The ferric uptake regulation protein, a bacterial regulator of iron homeostasis, poses a mixed chemical problem. The site combines a helix with nearby loops and strands, and its greasy side chains lie among polar and charged ones. A binder must cover the former without burying the latter unpartnered.

Target sequence: MITHKAKDIFKDYLFEKGLRNTRQREEILNVFFSADKHITVEELFNMLKKTVPGIGYATVHRNLILLCECGLAEEIKIGKQKSRYEPKFGHEHHDHLICMKCGRFIEVNDDKIEKLQDKLAEANDFSPVRHKLEIYGYCKECR

Starting design, a 77-residue minibinder: MTERERAHRAFLLQMIEDFQWLLRFFKRVLRKNQRKLRHAGGGEREYYQWYVADARAKIAFAQQEIRELRAQLAALQ

The two are predicted to dock like this:
Amino acid sequence: MITHKAKDIFKDYLFEKGLRNTRQREEILNVFFSADKHITVEELFNMLKKTVPGIGYATVHRNLILLCECGLAEEIKIGKQKSRYEPKFGHEHHDHLICMKCGRFIEVNDDKIEKLQDKLAEANDFSPVRHKLEIYGYCKECR
Amino acid sequence: MTERERAHRAFLLQMIEDFQWLLRFFKRVLRKNQRKLRHAGGGEREYYQWYVADARAKIAFAQQEIRELRAQLAALQ
Repeated sequence: MITHKAKDIFKDYLFEKGLRNTRQREEILNVFFSADKHITVEELFNMLKKTVPGIGYATVHRNLILLCECGLAEEIKIGKQKSRYEPKFGHEHHDHLICMKCGRFIEVNDDKIEKLQDKLAEANDFSPVRHKLEIYGYCKECR
Repeated sequence: MTERERAHRAFLLQMIEDFQWLLRFFKRVLRKNQRKLRHAGGGEREYYQWYVADARAKIAFAQQEIRELRAQLAALQ
């Protein structure tokens, strides 16, 4: 889930911004990467309250945004739903179906789609570095 | 001033600082989405309208939280 590289990336980014790599920030990173799902700020805050006495909501929110800025998290917005955040490091291809009503993330993987994406890049003399696939719609319960 | 009161004061100051940072961040998000909305056509307009409304709500929330935190801080002396 979390790698030594990810911790160094966040630490270096905080230093560049003139921010200290506090124990609270390290714990926010650890809990976020171990949550093993796409979470809201509120969900992460509730998890952190259990292990970090005195953690504040705004602190968690700010640090999730900082993680997005340094490339370790991705914000996923779904219509009228609260934003969810996904760890971006250590998992190469997370294809998602995203329900616009309830906000459910459905992780999908299809090797045929991946191969088609590679072929498309090759056909255009393009060397891909990364990609993502997000399909927005309604899950079985919300359609 | 007791150790508990000093710790509470420090917490309030940290929360005000973090909400002020968030306020500045969401004002940037608002401006970005307002620009995108001006150039949006078709189905994209609904997405940017929602993002503008969402940014405005987050700004208002942060402003209200800052006011409440400042009132609590003032009550501590």

All structures and binding outcomes here are predicted, not measured. Every replacement is in the binder, and each mutant is made from and compared with the current lead, initially the starting design.

## Mutant 1

Problem: Is the A62S mutant predicted to bind worse than the current lead?

Solution: No, it is about equivalent, and the lead stays. Neither alanine nor serine at this helix 2 position touches the target steadily. A contact appears between binder Tyr47 and target Tyr136, without evident benefit.

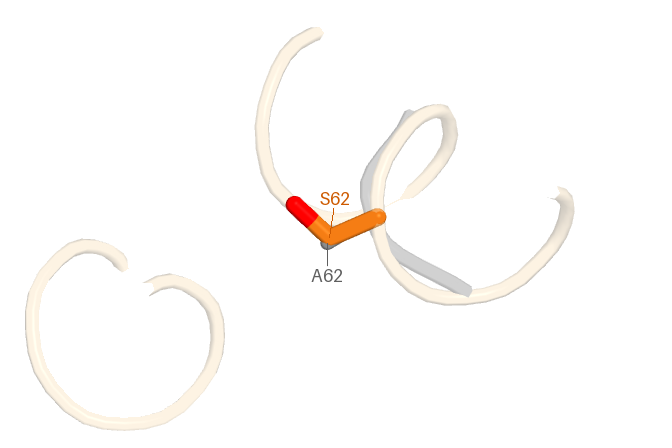
A62S, with no target residue close enough to draw; close-ups show old side chains in gray, new ones in orange and target residues in blue. Each close-up shows one of several predicted models, with close polar atoms joined by dashes; the text counts only contacts that most of the models share.

## Mutant 2

Problem: Identify the impact of D18Y, F19L and F61M on predicted binding strength.

Solution: It decreases sharply, and no reliable binding mode emerges. In the lead, Asp18 on helix 1 hydrogen-bonds to target Thr59 and forms a salt bridge with target Arg62. Tyrosine lacks that charge. The binder also gives up two rings, Phe19 and Phe61, that rest on target Tyr57, so blame cannot be assigned singly.

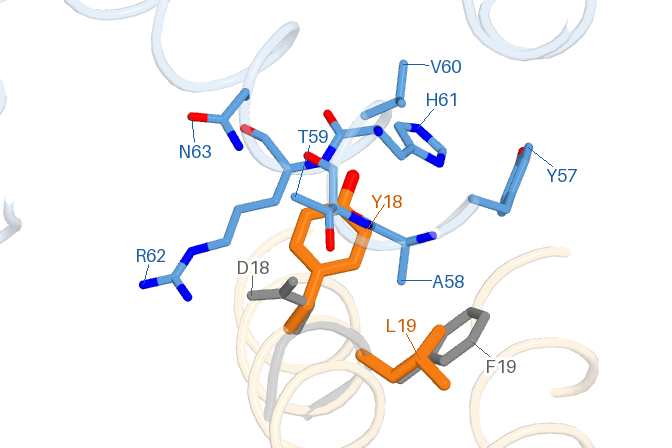
D18Y and F19L overlaid on the lead's pose, near target Tyr57, Thr59 and Arg62.

## Mutant 3

Problem: Do Q14H, D18H and F61Y weaken the modelled interaction?

Solution: Yes, greatly, leaving the binder's placement uncertain. Histidine cannot reproduce Asp18's salt bridge to target Arg62. However, binder Gln14, which grazes target Thr59, and binder Phe61 change too, and either could contribute.

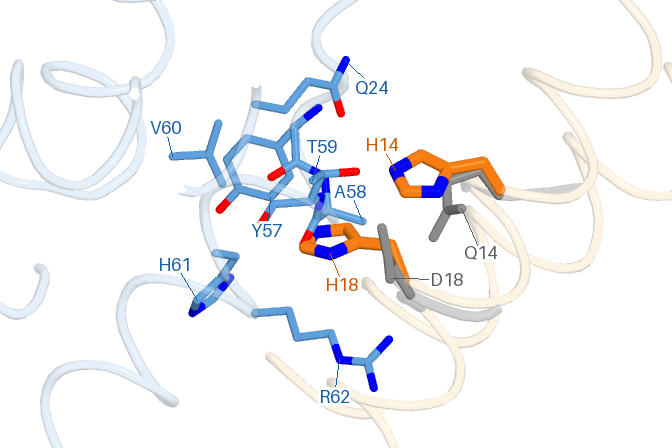
D18H and Q14H overlaid on the lead's pose, near target Thr59 and Arg62.

## Mutant 4

Problem: Predict the direction in which F19M shifts affinity.

Solution: Downward; predicted affinity drops. Phe19 on helix 1 lies against target Tyr57 and Ala58, whereas methionine only brushes Ala58. Binder Trp50 also loses its packing against target Gly79. A flexible chain seems to fill this space less well than a broad ring.

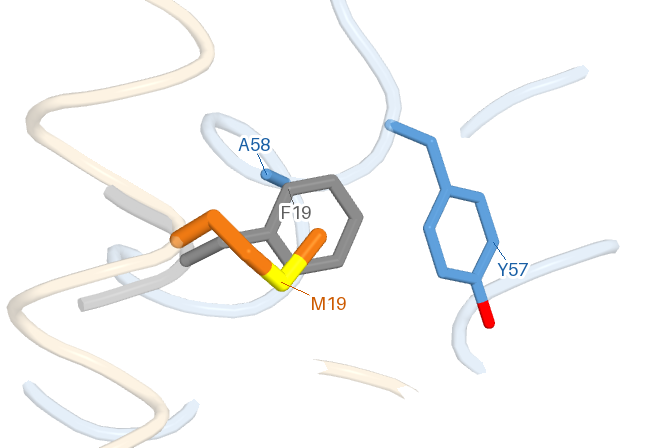
F19M beside target Tyr57 and Ala58.

## Mutant 5

Problem: What verdict would you give Q14P with F19E?

Solution: Very unfavourable; predicted binding falls, with no dependable pose. Proline can disrupt helix 1, and glutamate puts a charge where a ring meets target Tyr57 and Ala58. Either might be enough.

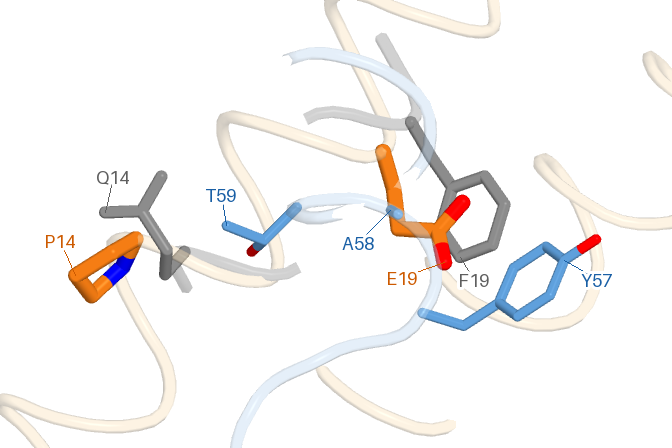
F19E and Q14P near target Tyr57, Ala58 and Thr59.

## Mutant 6

Problem: Should the F19L, F26Y, W50S mutant be considered a downgrade?

Solution: No, it is a predicted upgrade and becomes the current lead. On helix 1, Tyr26 keeps the old ring's contact with target His61, adds a hydrogen bond to it and reaches target Ile65. Leu19 retains target Ala58 but loses Tyr57. On helix 2, Ser50 gives up tryptophan's hydrogen bond to the target Gly79 backbone and only skims that loop.

Elsewhere, binder Tyr47, Asp54 and Lys58 gain contacts with target Tyr136, Lys77 and His61, respectively. The new hydrogen bond is a plausible source of the gain, but this mutant alone cannot establish that.

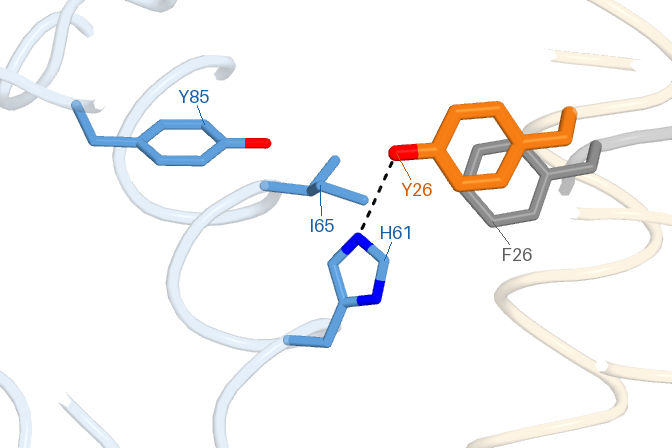
F26Y beside target His61, Ile65 and Tyr85.

## Mutant 7

Problem: Is the D18L, L22M, Y51H mutant expected to bind worse than the current lead?

Solution: Yes, far worse, with no trustworthy pose. Leucine removes Asp18's polar bonds. Binder Leu22, nestled among target Ala58, His61 and Arg62, becomes more flexible, and binder Tyr51, against target Lys77, shrinks. All three mutants lacking Asp18 fare badly, though none isolates it.

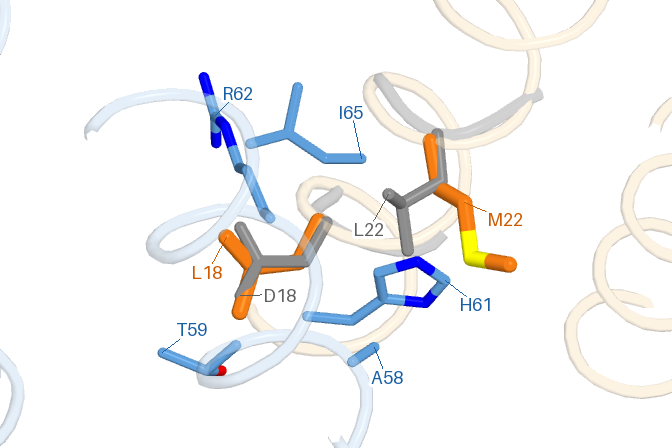
D18L and L22M overlaid on the lead's pose, near target Ala58, Thr59, His61 and Arg62.

## Mutant 8

Problem: Identify the impact of Y26F on predicted binding strength.

Solution: It decreases steeply. The ring still touches target His61 and Ile65, but the hydrogen bond to His61 disappears, as does binder Lys58's contact with that histidine. Only a hydroxyl has been removed, which suggests that it matters greatly and helps explain Mutant 6.

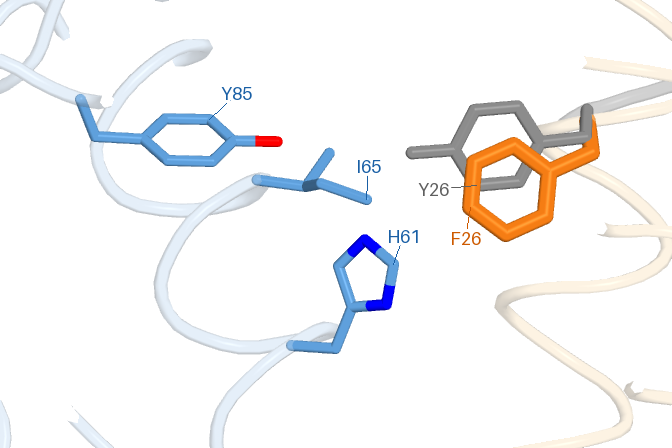
Y26F beside target His61, Ile65 and Tyr85.

## Mutant 9

Problem: Does Q14H weaken the modelled interaction?

Solution: Yes, severely; the binder has no convincing placement. Gln14 makes only glancing contact with target Thr59, so the contacts do not explain this. The result also cautions against blaming Mutant 3 on D18H alone.

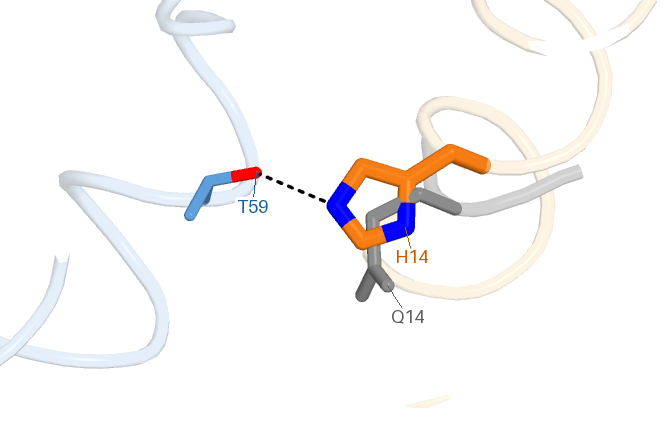
Q14H near target Thr59.

## Mutant 10

Problem: Predict the direction in which Y26F with Y51R shifts affinity.

Solution: Far downward in the prediction, with no settled pose. Losing the hydroxyl that bonds to target His61 is already costly alone. Arginine may add repulsion beside target Lys77, but its share is unknown.

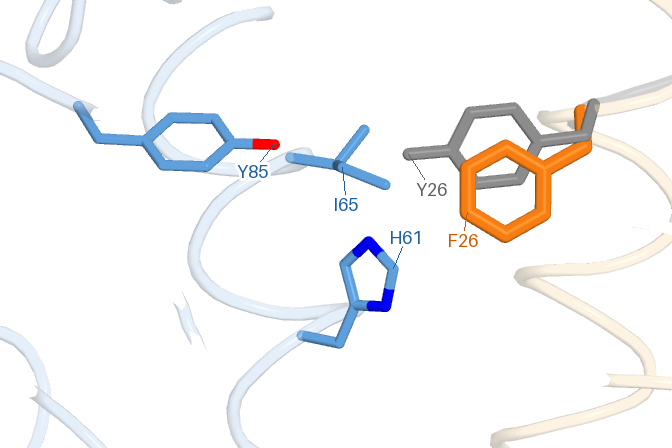
Y26F overlaid on the lead's pose, near target His61, Ile65 and Tyr85.

## Mutant 11

Problem: What verdict would you give F11L, L22M and E44Q?

Solution: Strongly unfavourable; predicted binding drops and the pose is unreliable. Phe11 on helix 1 covers target Gly56, whose exposed backbone may suit a flat ring better than leucine. Methionine may fit Leu22's niche poorly. Binder Glu44 hardly reaches target Met100, though its role is not separated out.

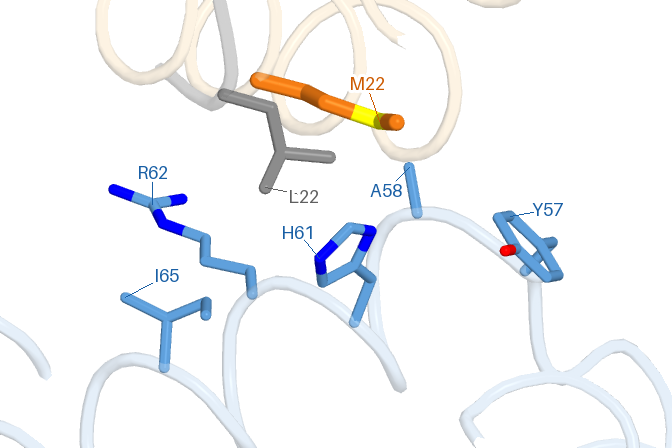
L22M near target Ala58, His61 and Arg62.

## Mutant 12

Problem: Should Y26T with E46F be considered a downgrade?

Solution: Yes, a large predicted downgrade, without a credible pose. Threonine has a hydroxyl but is probably too short to bond to target His61 or cover Ile65 as tyrosine does. Glu46 on helix 2 has no lasting target contact, and phenylalanine's effect there is unresolved.

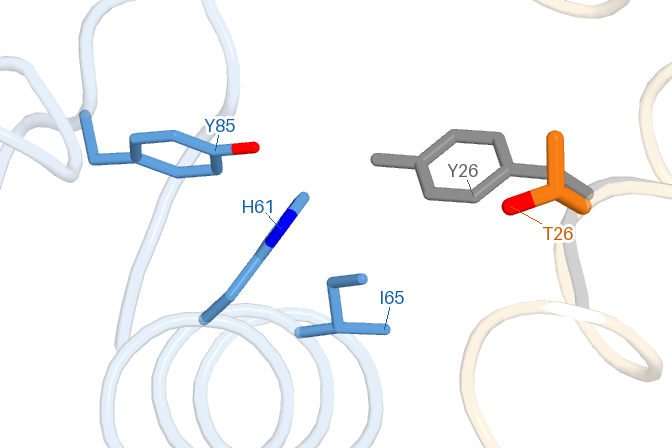
Y26T overlaid on the lead's pose, near target His61, Ile65 and Tyr85.

## Mutant 13

Problem: Is the F11I, E17L, Y47D mutant predicted to bind worse than the current lead?

Solution: Yes, much worse, and its position on the target is unclear. The binder loses Phe11's ring over target Gly56, Glu17's salt bridge with target Arg62 and Tyr47's ring against target Tyr136. Any of these losses could matter.

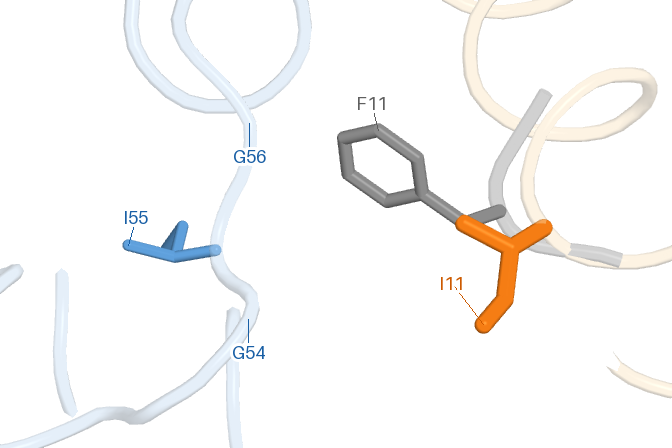
F11I overlaid on the lead's pose, near target Gly54, Ile55 and Gly56.

## Mutant 14

Problem: Identify the impact of Y47F with D54Q on predicted binding strength.

Solution: It decreases greatly, and no firm pose remains. Both positions lie on helix 2. Phenylalanine keeps the ring that meets target Tyr136 but drops its hydroxyl, while neutral glutamine cannot maintain Asp54's salt bridge with target Lys77. The lost charge is a plausible but unproven cause.

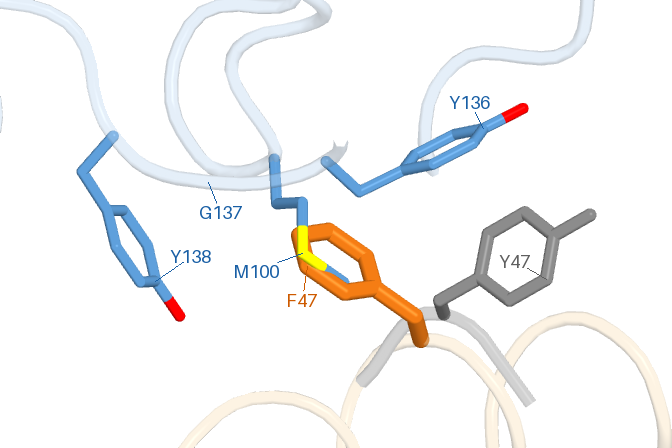
Y47F overlaid on the lead's pose, near target Met100, Tyr136 and Tyr138.

## Mutant 15

Problem: Does L19F weaken the modelled interaction?

Solution: No, the interaction tightens, and this mutant becomes the current lead. Leucine reaches only target Ala58, while the restored phenylalanine also meets target Tyr57, as binder Phe61 now does again. An aromatic cluster seems to suit this spot. Mutant 6 therefore probably improved despite F19L.

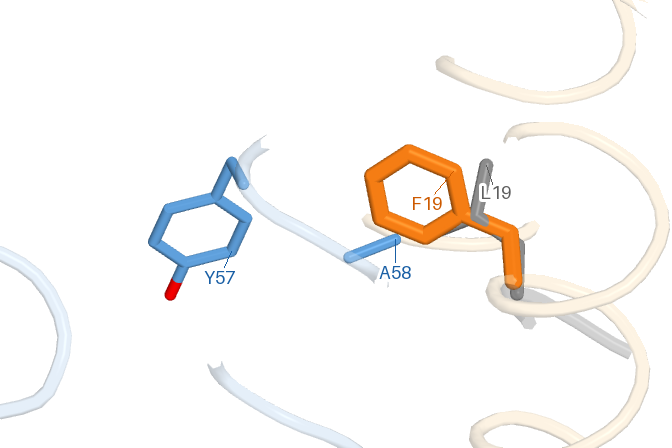
L19F beside target Tyr57 and Ala58.

## Mutant 16

Problem: Predict the direction in which F25M with F61I shifts affinity.

Solution: Steeply downward in the model, with no secure placement. Phe25 on helix 1 rests on target Ile65, and Phe61 on helix 2 against target Tyr57. Both replacements are hydrophobic, so side-chain shape probably matters at one or both positions.

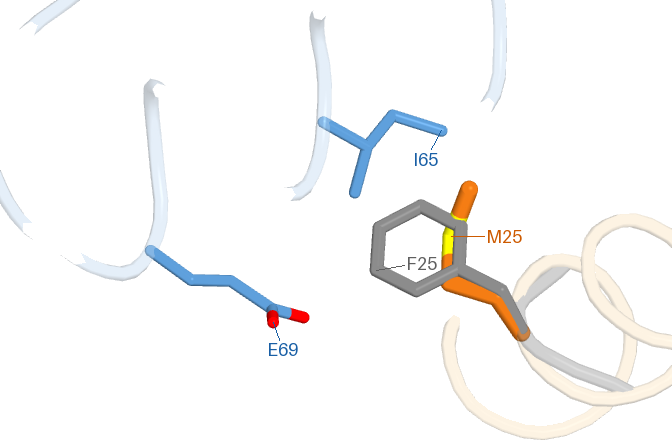
F25M overlaid on the lead's pose, near target Ile65 and Glu69.

## Mutant 17

Problem: What verdict would you give E17L, D54S and F61Y?

Solution: Very unfavourable; predicted binding falls and the pose becomes doubtful. Two binder acids disappear: Glu17, now only brushing target Arg62, and Asp54, against target Lys77. A hydroxyl also arrives beside target Tyr57. Poorer charge complementarity is one possible explanation.

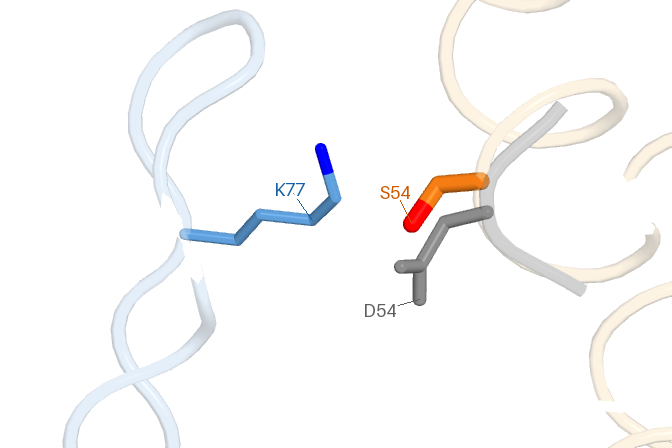
D54S overlaid on the lead's pose, near target Lys77.

## Mutant 18

Problem: Should M15E with F25Y be considered a downgrade?

Solution: No, it is a predicted upgrade and becomes the current lead. Glu15 on helix 1 keeps methionine's contacts with target Gly56 and Ala58. It adds hydrogen bonds to the backbone of target Tyr57, Ala58 and Thr59, and to the Thr59 side chain. These residues begin a helix, where unpaired backbone NH groups welcome a carboxylate.

Tyr25 rests on target Ile65 just as phenylalanine does. Helix capping by Glu15 is thus the likelier source of the gain, although neither replacement is tested alone.

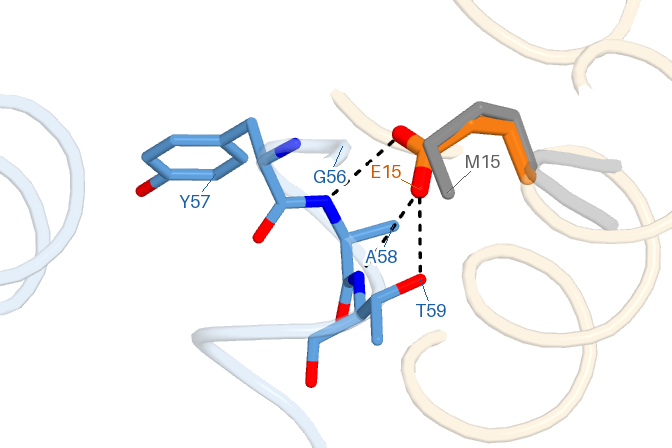
M15E beside target Gly56, Tyr57, Ala58 and Thr59.

## Mutant 19

Problem: Is the Y51E mutant predicted to bind worse than the current lead?

Solution: No, it is about equivalent, and the lead stays. Glutamate keeps tyrosine's contact with target Lys77 and adds a salt bridge. The cost of shedding water from the two charges may offset their attraction.

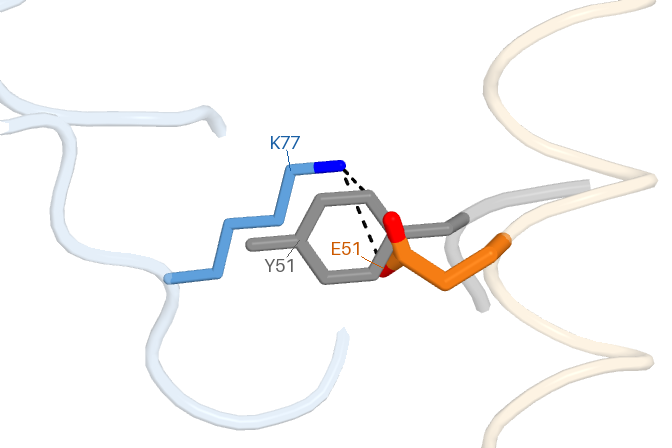
Y51E beside target Lys77.

## What this target wants

The best design is Mutant 18, which carries M15E, F25Y, F26Y and W50S. It is predicted to bind far better than the starting design, with a confidently modelled interface.

Final sequence: MTERERAHRAFLLQEIEDFQWLLRYYKRVLRKNQRKLRHAGGGEREYYQSYVADARAKIAFAQQEIRELRAQLAALQ

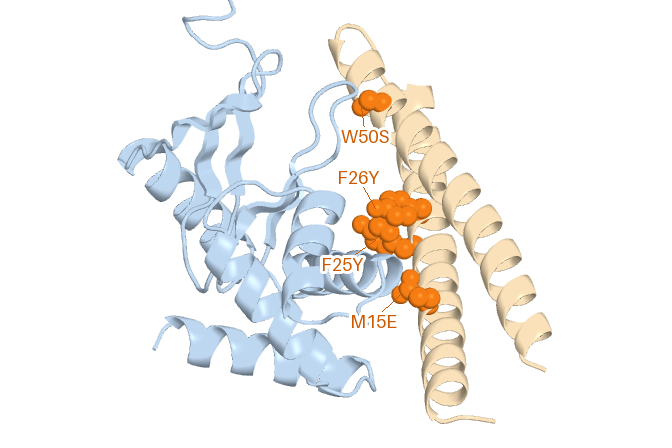
The final complex, with the target pale blue, the binder pale orange and side chains that differ from the start as orange spheres.

The predictions favor a binder whose helix 1 carries most of the interface. The clearest preferences, from single replacements, are for phenylalanine at 19, against target Tyr57 and Ala58, and tyrosine at 26, hydrogen-bonded to target His61. Less directly, they favor an acid at 15 to cap the target helix and another at 18 to pair with target Thr59 and Arg62.

Around these, the modelled binder uses Phe11 over the target's glycine loop, and Trp21, Leu22 and Tyr25 along the target helix. Its helix 2 supplies Phe61 against target Tyr57, Lys58 against target His61, and Asp54 and Tyr51 against target Lys77. Position 51 also accepts glutamate.

The predictions argue against leucine or methionine at 19, losing the hydroxyl at 26, and histidine at 14. Removing Asp18 or Asp54, or replacing the ring at 11, 25 or 61 with a nonaromatic side chain, also looks risky, though that evidence comes only from combined replacements.